The target is a DUF7907 domain-containing protein from Colletotrichum.

Target sequence: MKTASVLALLGVTSATAQFTNQTKPFWLKFSPTNDSSVVTYLASCHSGAGQAGLCPETGGSSHTQYFLNETQSDYQGHILGALTWDQPIGNGNPISSGMNLSPQLVSNGAIPIFSPGDSALFTLGFDENEALFIATNADDSRAAPNAPNYSLEAYYRWHVCWTFVGNYFYKSLVWVTAGAPSNP

Starting binder: SDLSDAELKAEVKRLKRDPAQQKRAFQLFVELKERHGDTPLPVRANWVFFDENGNPIPPSEAR

Predicted starting complex, target first:
């Protein structure tokens, strides 16, 4: 019957209901905040089984392609979403893997990790200067330990530094919570 | 320390799994960072859209 086919399709769509659109593919690059003329591309680097980090590109052929899976939320007209890449899996089709931030014990640096599933951070956006930000109403520079934040703001706390994730030591893009980097 | 980079990484990996060794694992991780001259670098990250030929284009043209 026709209704049985529709119900099967509804099961699939309910798992992805929070995203309404996906951008065209793009590359990611970065520059030191004090020297925009120095440009380095970002790539997905191995960080364990079914996982990738976000690392300075170290040569090679073509740049890694990323996507923004867009939500209906925005910050000042800039659509918020989840950053993904299509992670290769042997002979199968690639699997879309979203970025979250993995906190470190004894460090104020959180590490971008791409993994399959539905755990991705979805409050990422790009501003009018095409710069990556996280939108949040928790201003950790002011609130130690619990002052409420009453408004959504964009934060740009990105750094590049060496990190150790699981069994992997690599240079990574890192999100540093308020203050100077501590043991990042 | 006289450990090679590979040996040091392996030792950090081993010690991180032991709750009683967390301080030592951290000390060796700091040594790894020092060997690589690590200073956290504040950066601005940007997206770059591109055309069929792989040339960068503005986001407005990537419709």
């Amino acid at each position: 019957m026709k209704t049985a086919s529709v119900l099967a399709l509804l099961g699939v769509t309910s798992a992805t209901a929070q995203f309404t659109n996906q951008t065209k593919p793009f590359w990611l690059k970065f520059s030191p905040t004090n020297d925009s003329s120095v440009v380095t591309y970002l790539a997905s680097c191995h960080s364990g089984a079914g996982q990738a980090g976000l690392c300075p590109e170290t040569g090679g052929s073509s740049h890694t392609q990323y996507f923004l899976n867009e939500t209906q939320s925005d910050y000042q007209g800039h659509i918020l979403g989840a950053l993904t890449w299509d992670q290769p899996i042997g002979n199968g089709n690639p699997i879309s893997s979203g970025m979250n931030l993995s906190p470190q014990l004894v460090s104020n640096g959180a590490i971008p990790i791409f993994s399959p599933g539905d755990s991705a951070l979805f409050t990422l956006g790009f501003d009018e200067n095409e710069a990556l930000f996280i939108a949040t109403n928790a201003d950790d520079s002011r609130a130690a330990p619990n002052a409420p934040n009453y408004s959504l703001e964009a934060y740009y706390r990105w750094h590049v530094c060496w990190t150790f994730v699981g069994n992997y030591f690599y240079k990574s893009l890192v999100w540093v919570t308020a203050g100077a980097p501590s043991n990042p | 320390s006289d450990l090679s980079d590979a040996e040091l990484k392996a030792e950090v990996k081993r010690l991180k799994r032991d709750p009683a060794q967390q301080k030592r694992a951290f000390q060796l991780f700091v040594e790894l960072k020092e060997r690589h001259g690590d200073t956290p670098l504040p950066v601005r990250a940007n997206w770059v859209f591109f055309d069929e030929n792989g040339n960068p284009i503005p986001p407005s043209e990537a419709r």

All structures and binding effects described here are computed predictions, and none should be taken as an experimental result.

## Step 1: F29->Y

Q: Binder F29, in the second helix, rests against target T163, F164 and F169. What does F29->Y do?

A: Predicted binding stays about the same, so the starting design stands. Tyrosine keeps T163 and F164, loses F169 and hydrogen-bonds to the target's P184 backbone. The gain and loss may cancel.

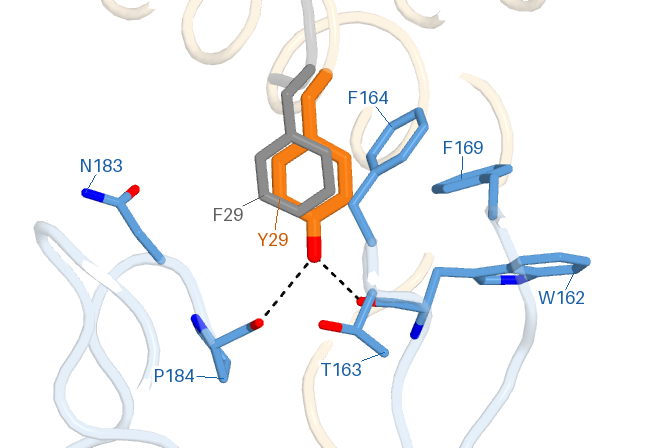
F29->Y near target T163, F164, F169 and P184, with the old side chain gray, the new one orange and target residues blue. Each close-up shows one of several predicted models, with close polar atoms joined by dashes; a bond that most other predictions lack is treated as absent in the text.

## Step 2: R17->K

Q: Binder R17, in the first helix, only grazes target N167. Does R17->K matter?

A: The design is predicted to bind about as well as before, and arginine stays. Lysine finds no lasting contact, so exchanging these positive side chains probably changes little.

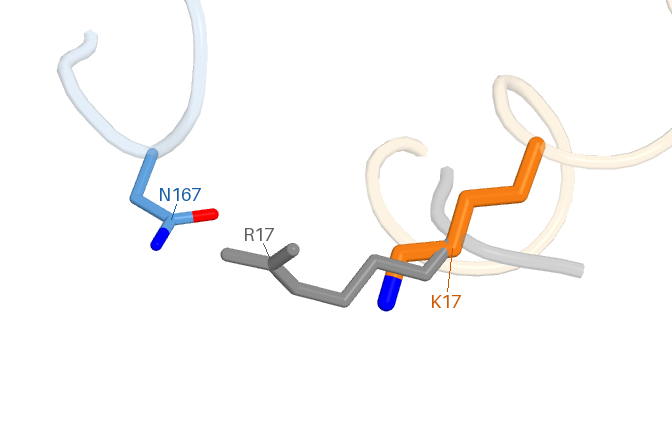
R17->K beside target N167.

## Step 3: P40->S

Q: Binder P40, in the loop before its strand, lies against target C161, P181 and P184. What follows from P40->S?

A: This version is predicted to bind better and becomes the best design so far. Serine only brushes target H159, V160, C161 and N183, while binder P42 loses target T33. These contacts do not explain the gain, though a small polar side chain may suit the spot.

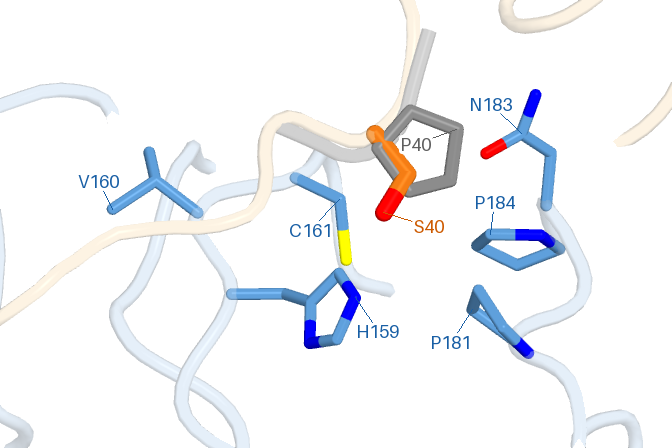
P40->S among target H159, C161, P181 and P184.

## Step 4: S40->A

Q: Binder S40 lightly touches target H159, V160, C161 and N183. What happens when S40->A removes its hydroxyl?

A: The model predicts worse binding, so serine remains. Alanine settles against target H159 and C161, and binder K13 and P42 gain contacts. Since these do not compensate, the hydroxyl probably matters more than small size alone.

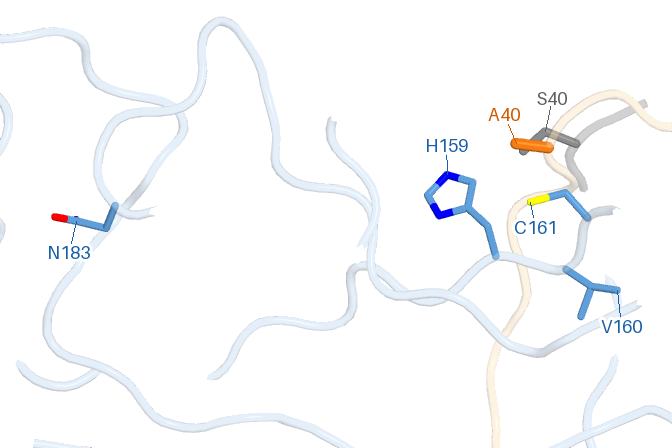
S40->A near target H159, V160, C161 and N183.

## Step 5: F50->S

Q: Just past the strand, binder F50 covers target P25, F26, W27 and Q65. How does F50->S fare?

A: It is predicted to bind far worse and is discarded. Serine reaches only target W27, the binder shifts, and its K33 and D38 lose their packing against target W162. A broad ring likely anchors this end by burying a largely nonpolar patch.

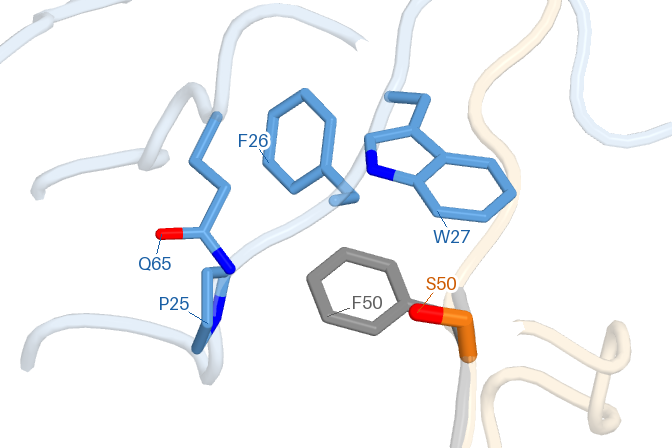
F50->S at target P25, F26, W27 and Q65.

## Step 6: K16->I

Q: In the best design so far, K16 of the first helix leans on target F169. What comes of K16->I?

A: The replacement is predicted to bind worse and is dropped. Isoleucine meets target F164, while binder K13 takes over F169. The contacts give no clear cause, although lysine's reach or charged tip may be useful.

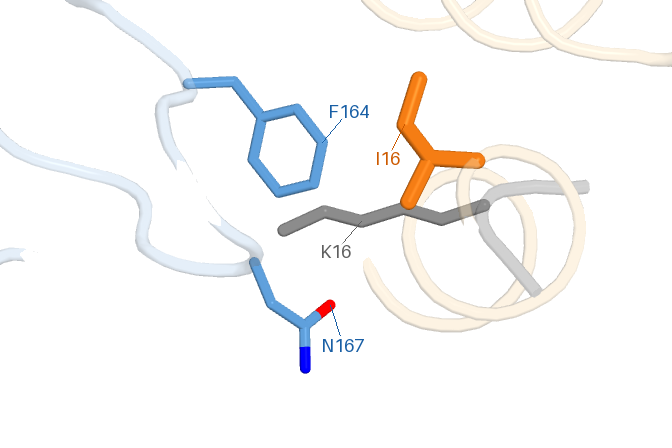
K16->I with target F164 and N167, the old binder overlaid on the new pose.

## Step 7: F29->Y

Q: With serine at binder position 40, F29 lies against target W162 and F169. What does F29->Y do in this setting?

A: Now it is predicted to bind better, and tyrosine is carried forward. The binder shifts, placing Y29 against target P32, D35 and V38. Binder K16 hydrogen-bonds to target S37, and binder K23 reaches target E57. A ring with a hydroxyl may suit this partly polar site. The same replacement was neutral alongside P40, so its value appears to depend on the rest of the binder.

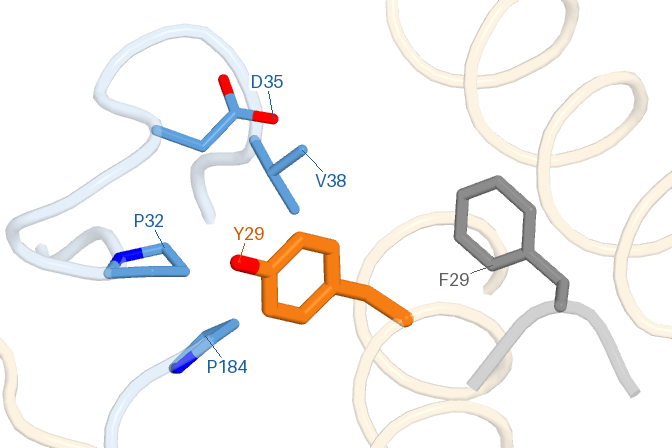
F29->Y with target P32, D35, V38 and P184, the old binder overlaid on the new pose.

## Step 8: Q22->R

Q: Binder Q22, in the second helix, skims target V39, T40 and Y41. What is the effect of Q22->R?

A: Worse binding is predicted, and glutamine stays. Arginine lands on target F164, while binder K16 and K23 leave target S37 and E57. The larger side chain may fit poorly in the arrangement reached in step 7.

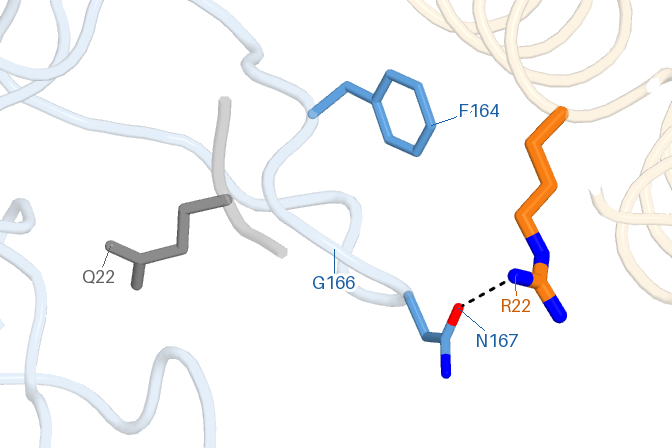
Q22->R with target F164, G166 and N167, the old binder overlaid on the new pose.

## Step 9: F26->M

Q: Binder F26, in the second helix, nestles among target F30, V38, T40 and P56. How does F26->M compare?

A: Methionine is predicted to bind far worse, so phenylalanine is retained. It holds no consistent contact, and binder E34 loses its hydrogen bond to target W162 and salt bridge to K171. The rigid ring probably seats the helix in a way that a flexible hydrophobic chain cannot.

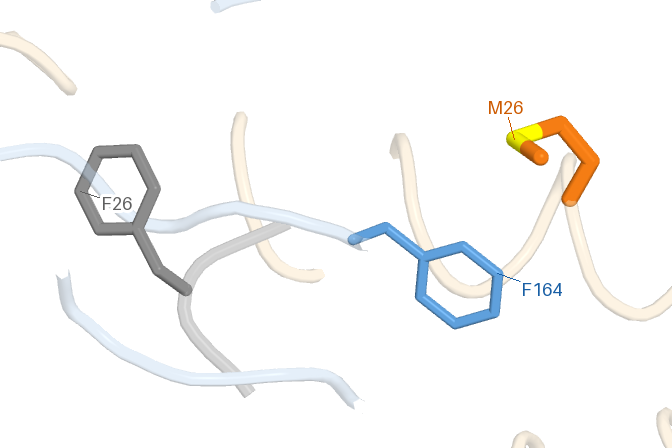
F26->M with target F164, the old binder overlaid on the new pose.

## Step 10: V43->L

Q: In the binder's strand, V43 touches target F30, S31, W158, H159 and V160, pairing its backbone with W158. What does V43->L bring?

A: This design is predicted to bind worse and is set aside. Leucine keeps the pairing and adds a backbone hydrogen bond to target T33, but no longer fits against S31 and W158. Valine's compact, beta-branched shape, well suited to strands, likely fits better.

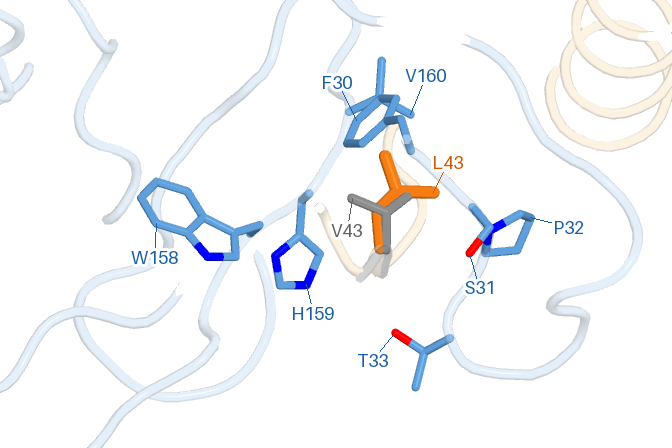
V43->L among target F30, S31, T33, W158, H159 and V160.

## Step 11: L41->Y

Q: Binder L41, also in the strand, sits against target P32 and pairs its backbone with V160. What about L41->Y?

A: The prediction is far worse binding, so leucine stays. Tyrosine keeps the pairing, but its side chain trades target P32 for V160. Binder F26 and Y29 lose target P56 and D35, respectively, suggesting that the bulky ring disturbs the helix's seating.

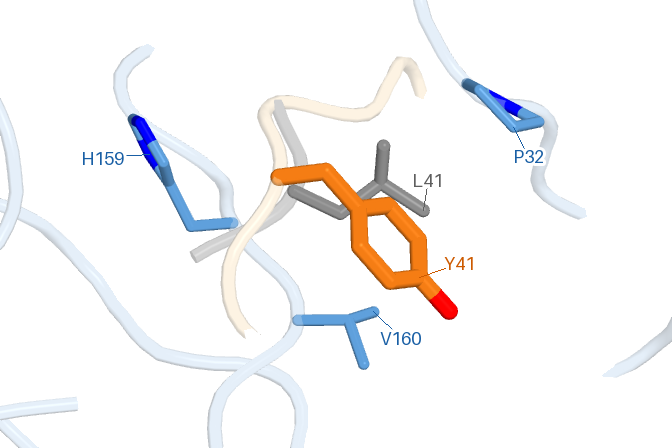
L41->Y near target P32, H159 and V160.

## Step 12: Q22->Y

Q: Binder Q22 makes only glancing contact with target V39, T40 and Y41. How does the aromatic replacement Q22->Y perform?

A: It is predicted to bind worse and is not kept. Like arginine, tyrosine ends up on target F164, with the binder's links to S37 and E57 gone. Two different chemistries behaving alike point to bulk as the likely problem.

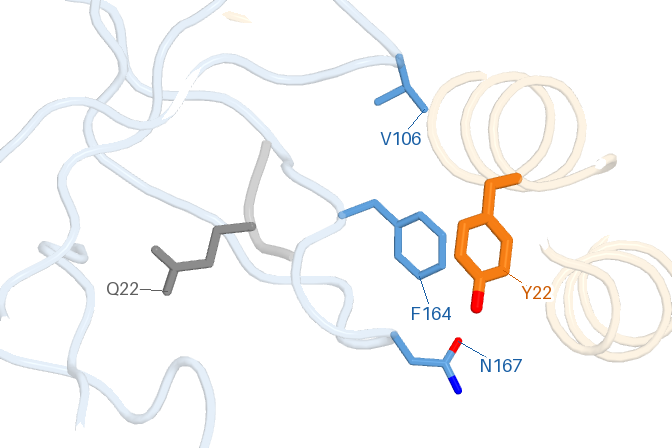
Q22->Y with target V106, F164 and N167, the old binder overlaid on the new pose.

## Step 13: V43->E

Q: Binder V43 lies among target F30, S31, W158, H159 and V160. What happens when V43->E puts a charge there?

A: Glutamate is predicted to bind far worse, and valine remains. Backbone pairing survives, but packing against target S31 and W158 goes, as do the helices' links to S37 and E57. Burying a charge among mostly nonpolar neighbours probably adds to the shape mismatch suggested by leucine.

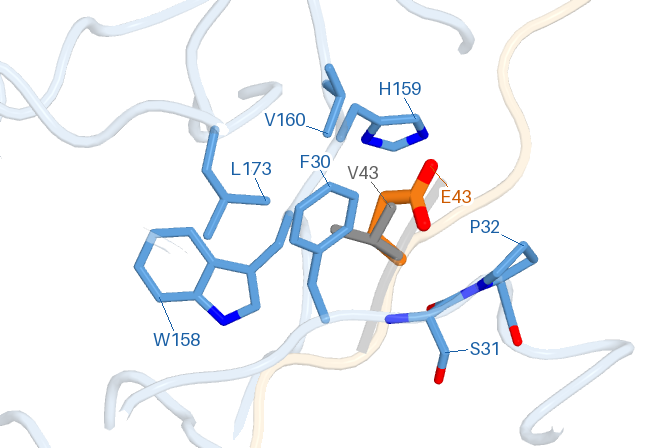
V43->E among target F30, S31, W158, H159 and V160.

## Step 14: L41->R

Q: Binder L41 touches target P32 and pairs with V160. Where does L41->R lead?

A: The variant is predicted to bind worse and is left behind. Arginine preserves both contacts, yet binder K16 and K23 move from target S37 and E57 to N167, F169 and V106. Local contacts do not explain this, but as with tyrosine, a larger side chain may unsettle the helices.

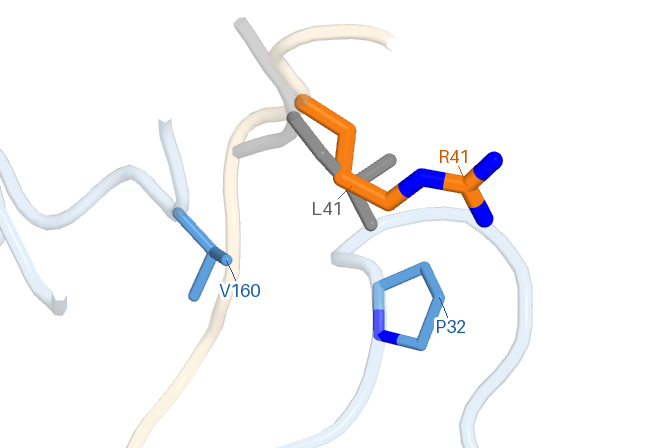
L41->R beside target P32 and V160.

## Step 15: Y29->H

Q: Binder Y29 rests on target P32, D35 and V38. What results from Y29->H?

A: With histidine the design is predicted to bind worse, so tyrosine is retained. The new ring sits against target W162 and F169, as phenylalanine did before step 7, and the links to S37 and E57 vanish. Holding the shifted position may require tyrosine's length and hydroxyl.

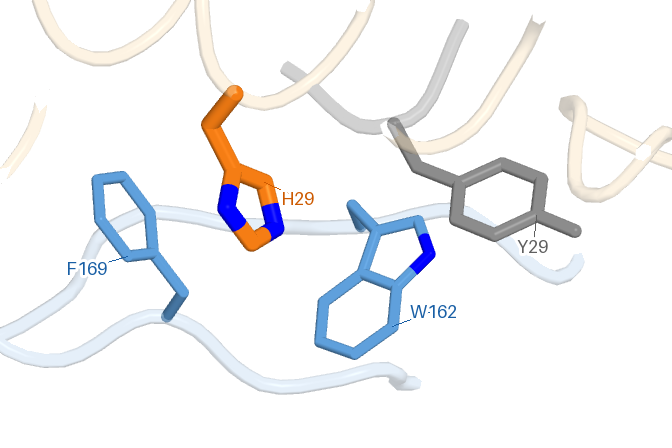
Y29->H with target W162 and F169, the old binder overlaid on the new pose.

## Step 16: K23->W

Q: Binder K23, in the second helix, touches target E57 and T58, forming a salt bridge with E57 and a hydrogen bond to the G59 backbone. What does K23->W do?

A: Tryptophan is predicted to bind better and is adopted. It gives up those polar bonds and spreads across target E57, T58 and G59. Binder F26 also gains target V160, and binder V30 gains target K171. Covering this loop with a flat ring may be worth more than a salt bridge that competes with water.

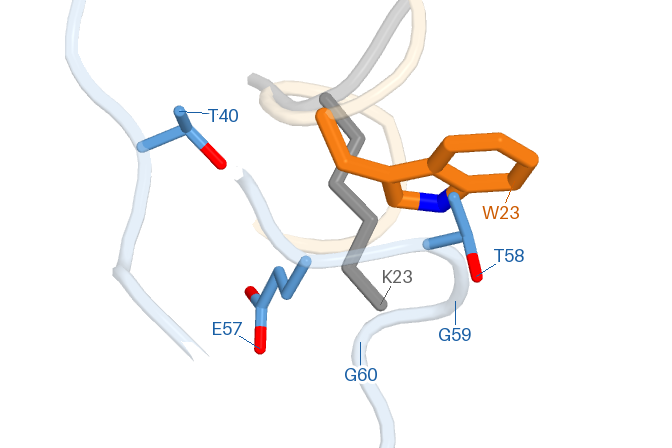
K23->W near target T40, E57, T58, G59 and G60.

## What the predictions favor

The best design overall carries K23->W/F29->Y/P40->S. It is predicted to bind far better than the starting binder, with a confidently modelled interface.

Final binder: SDLSDAELKAEVKRLKRDPAQQWRAFQLYVELKERHGDTSLPVRANWVFFDENGNPIPPSEAR

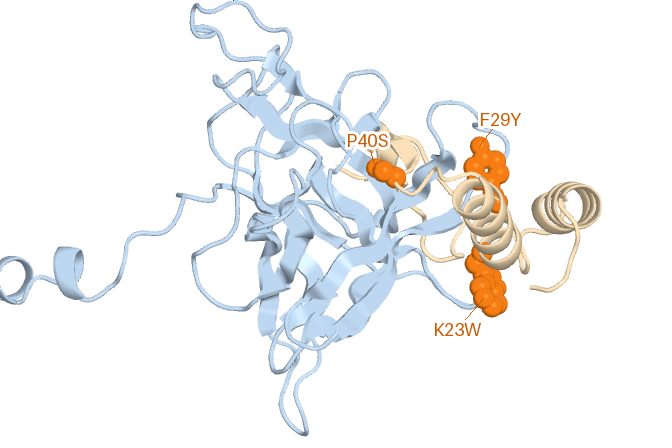
The whole final complex, with the target pale blue, the binder pale orange and side chains that differ from the start as orange spheres.

The predictions favor a binder strand, L41 to V48, whose backbone pairs with target W27, K29, S31, T33, E130, L132, W158 and V160. Along it they prefer modest hydrophobic side chains, leucine at 41 and valine at 43. Beyond it, binder F50 supplies a ring for the patch around target P25 and W27. Binder W47 and F49 also make aromatic contacts, though neither was varied.

On the second helix, the model favors aromatics: W23 over the target's E57 to G59 loop, F26 against target F30, V38 and P56, and Y29 beside target P32 and D35. In the final structure, binder Y29, S40 and K16 hydrogen-bond to target N34, H159 and S37, respectively, which supports polar tips at these positions.

The predictions argue against extra bulk at binder positions 22, 41 and 43, a negative charge at 43, and removing the rings at 26 or 50.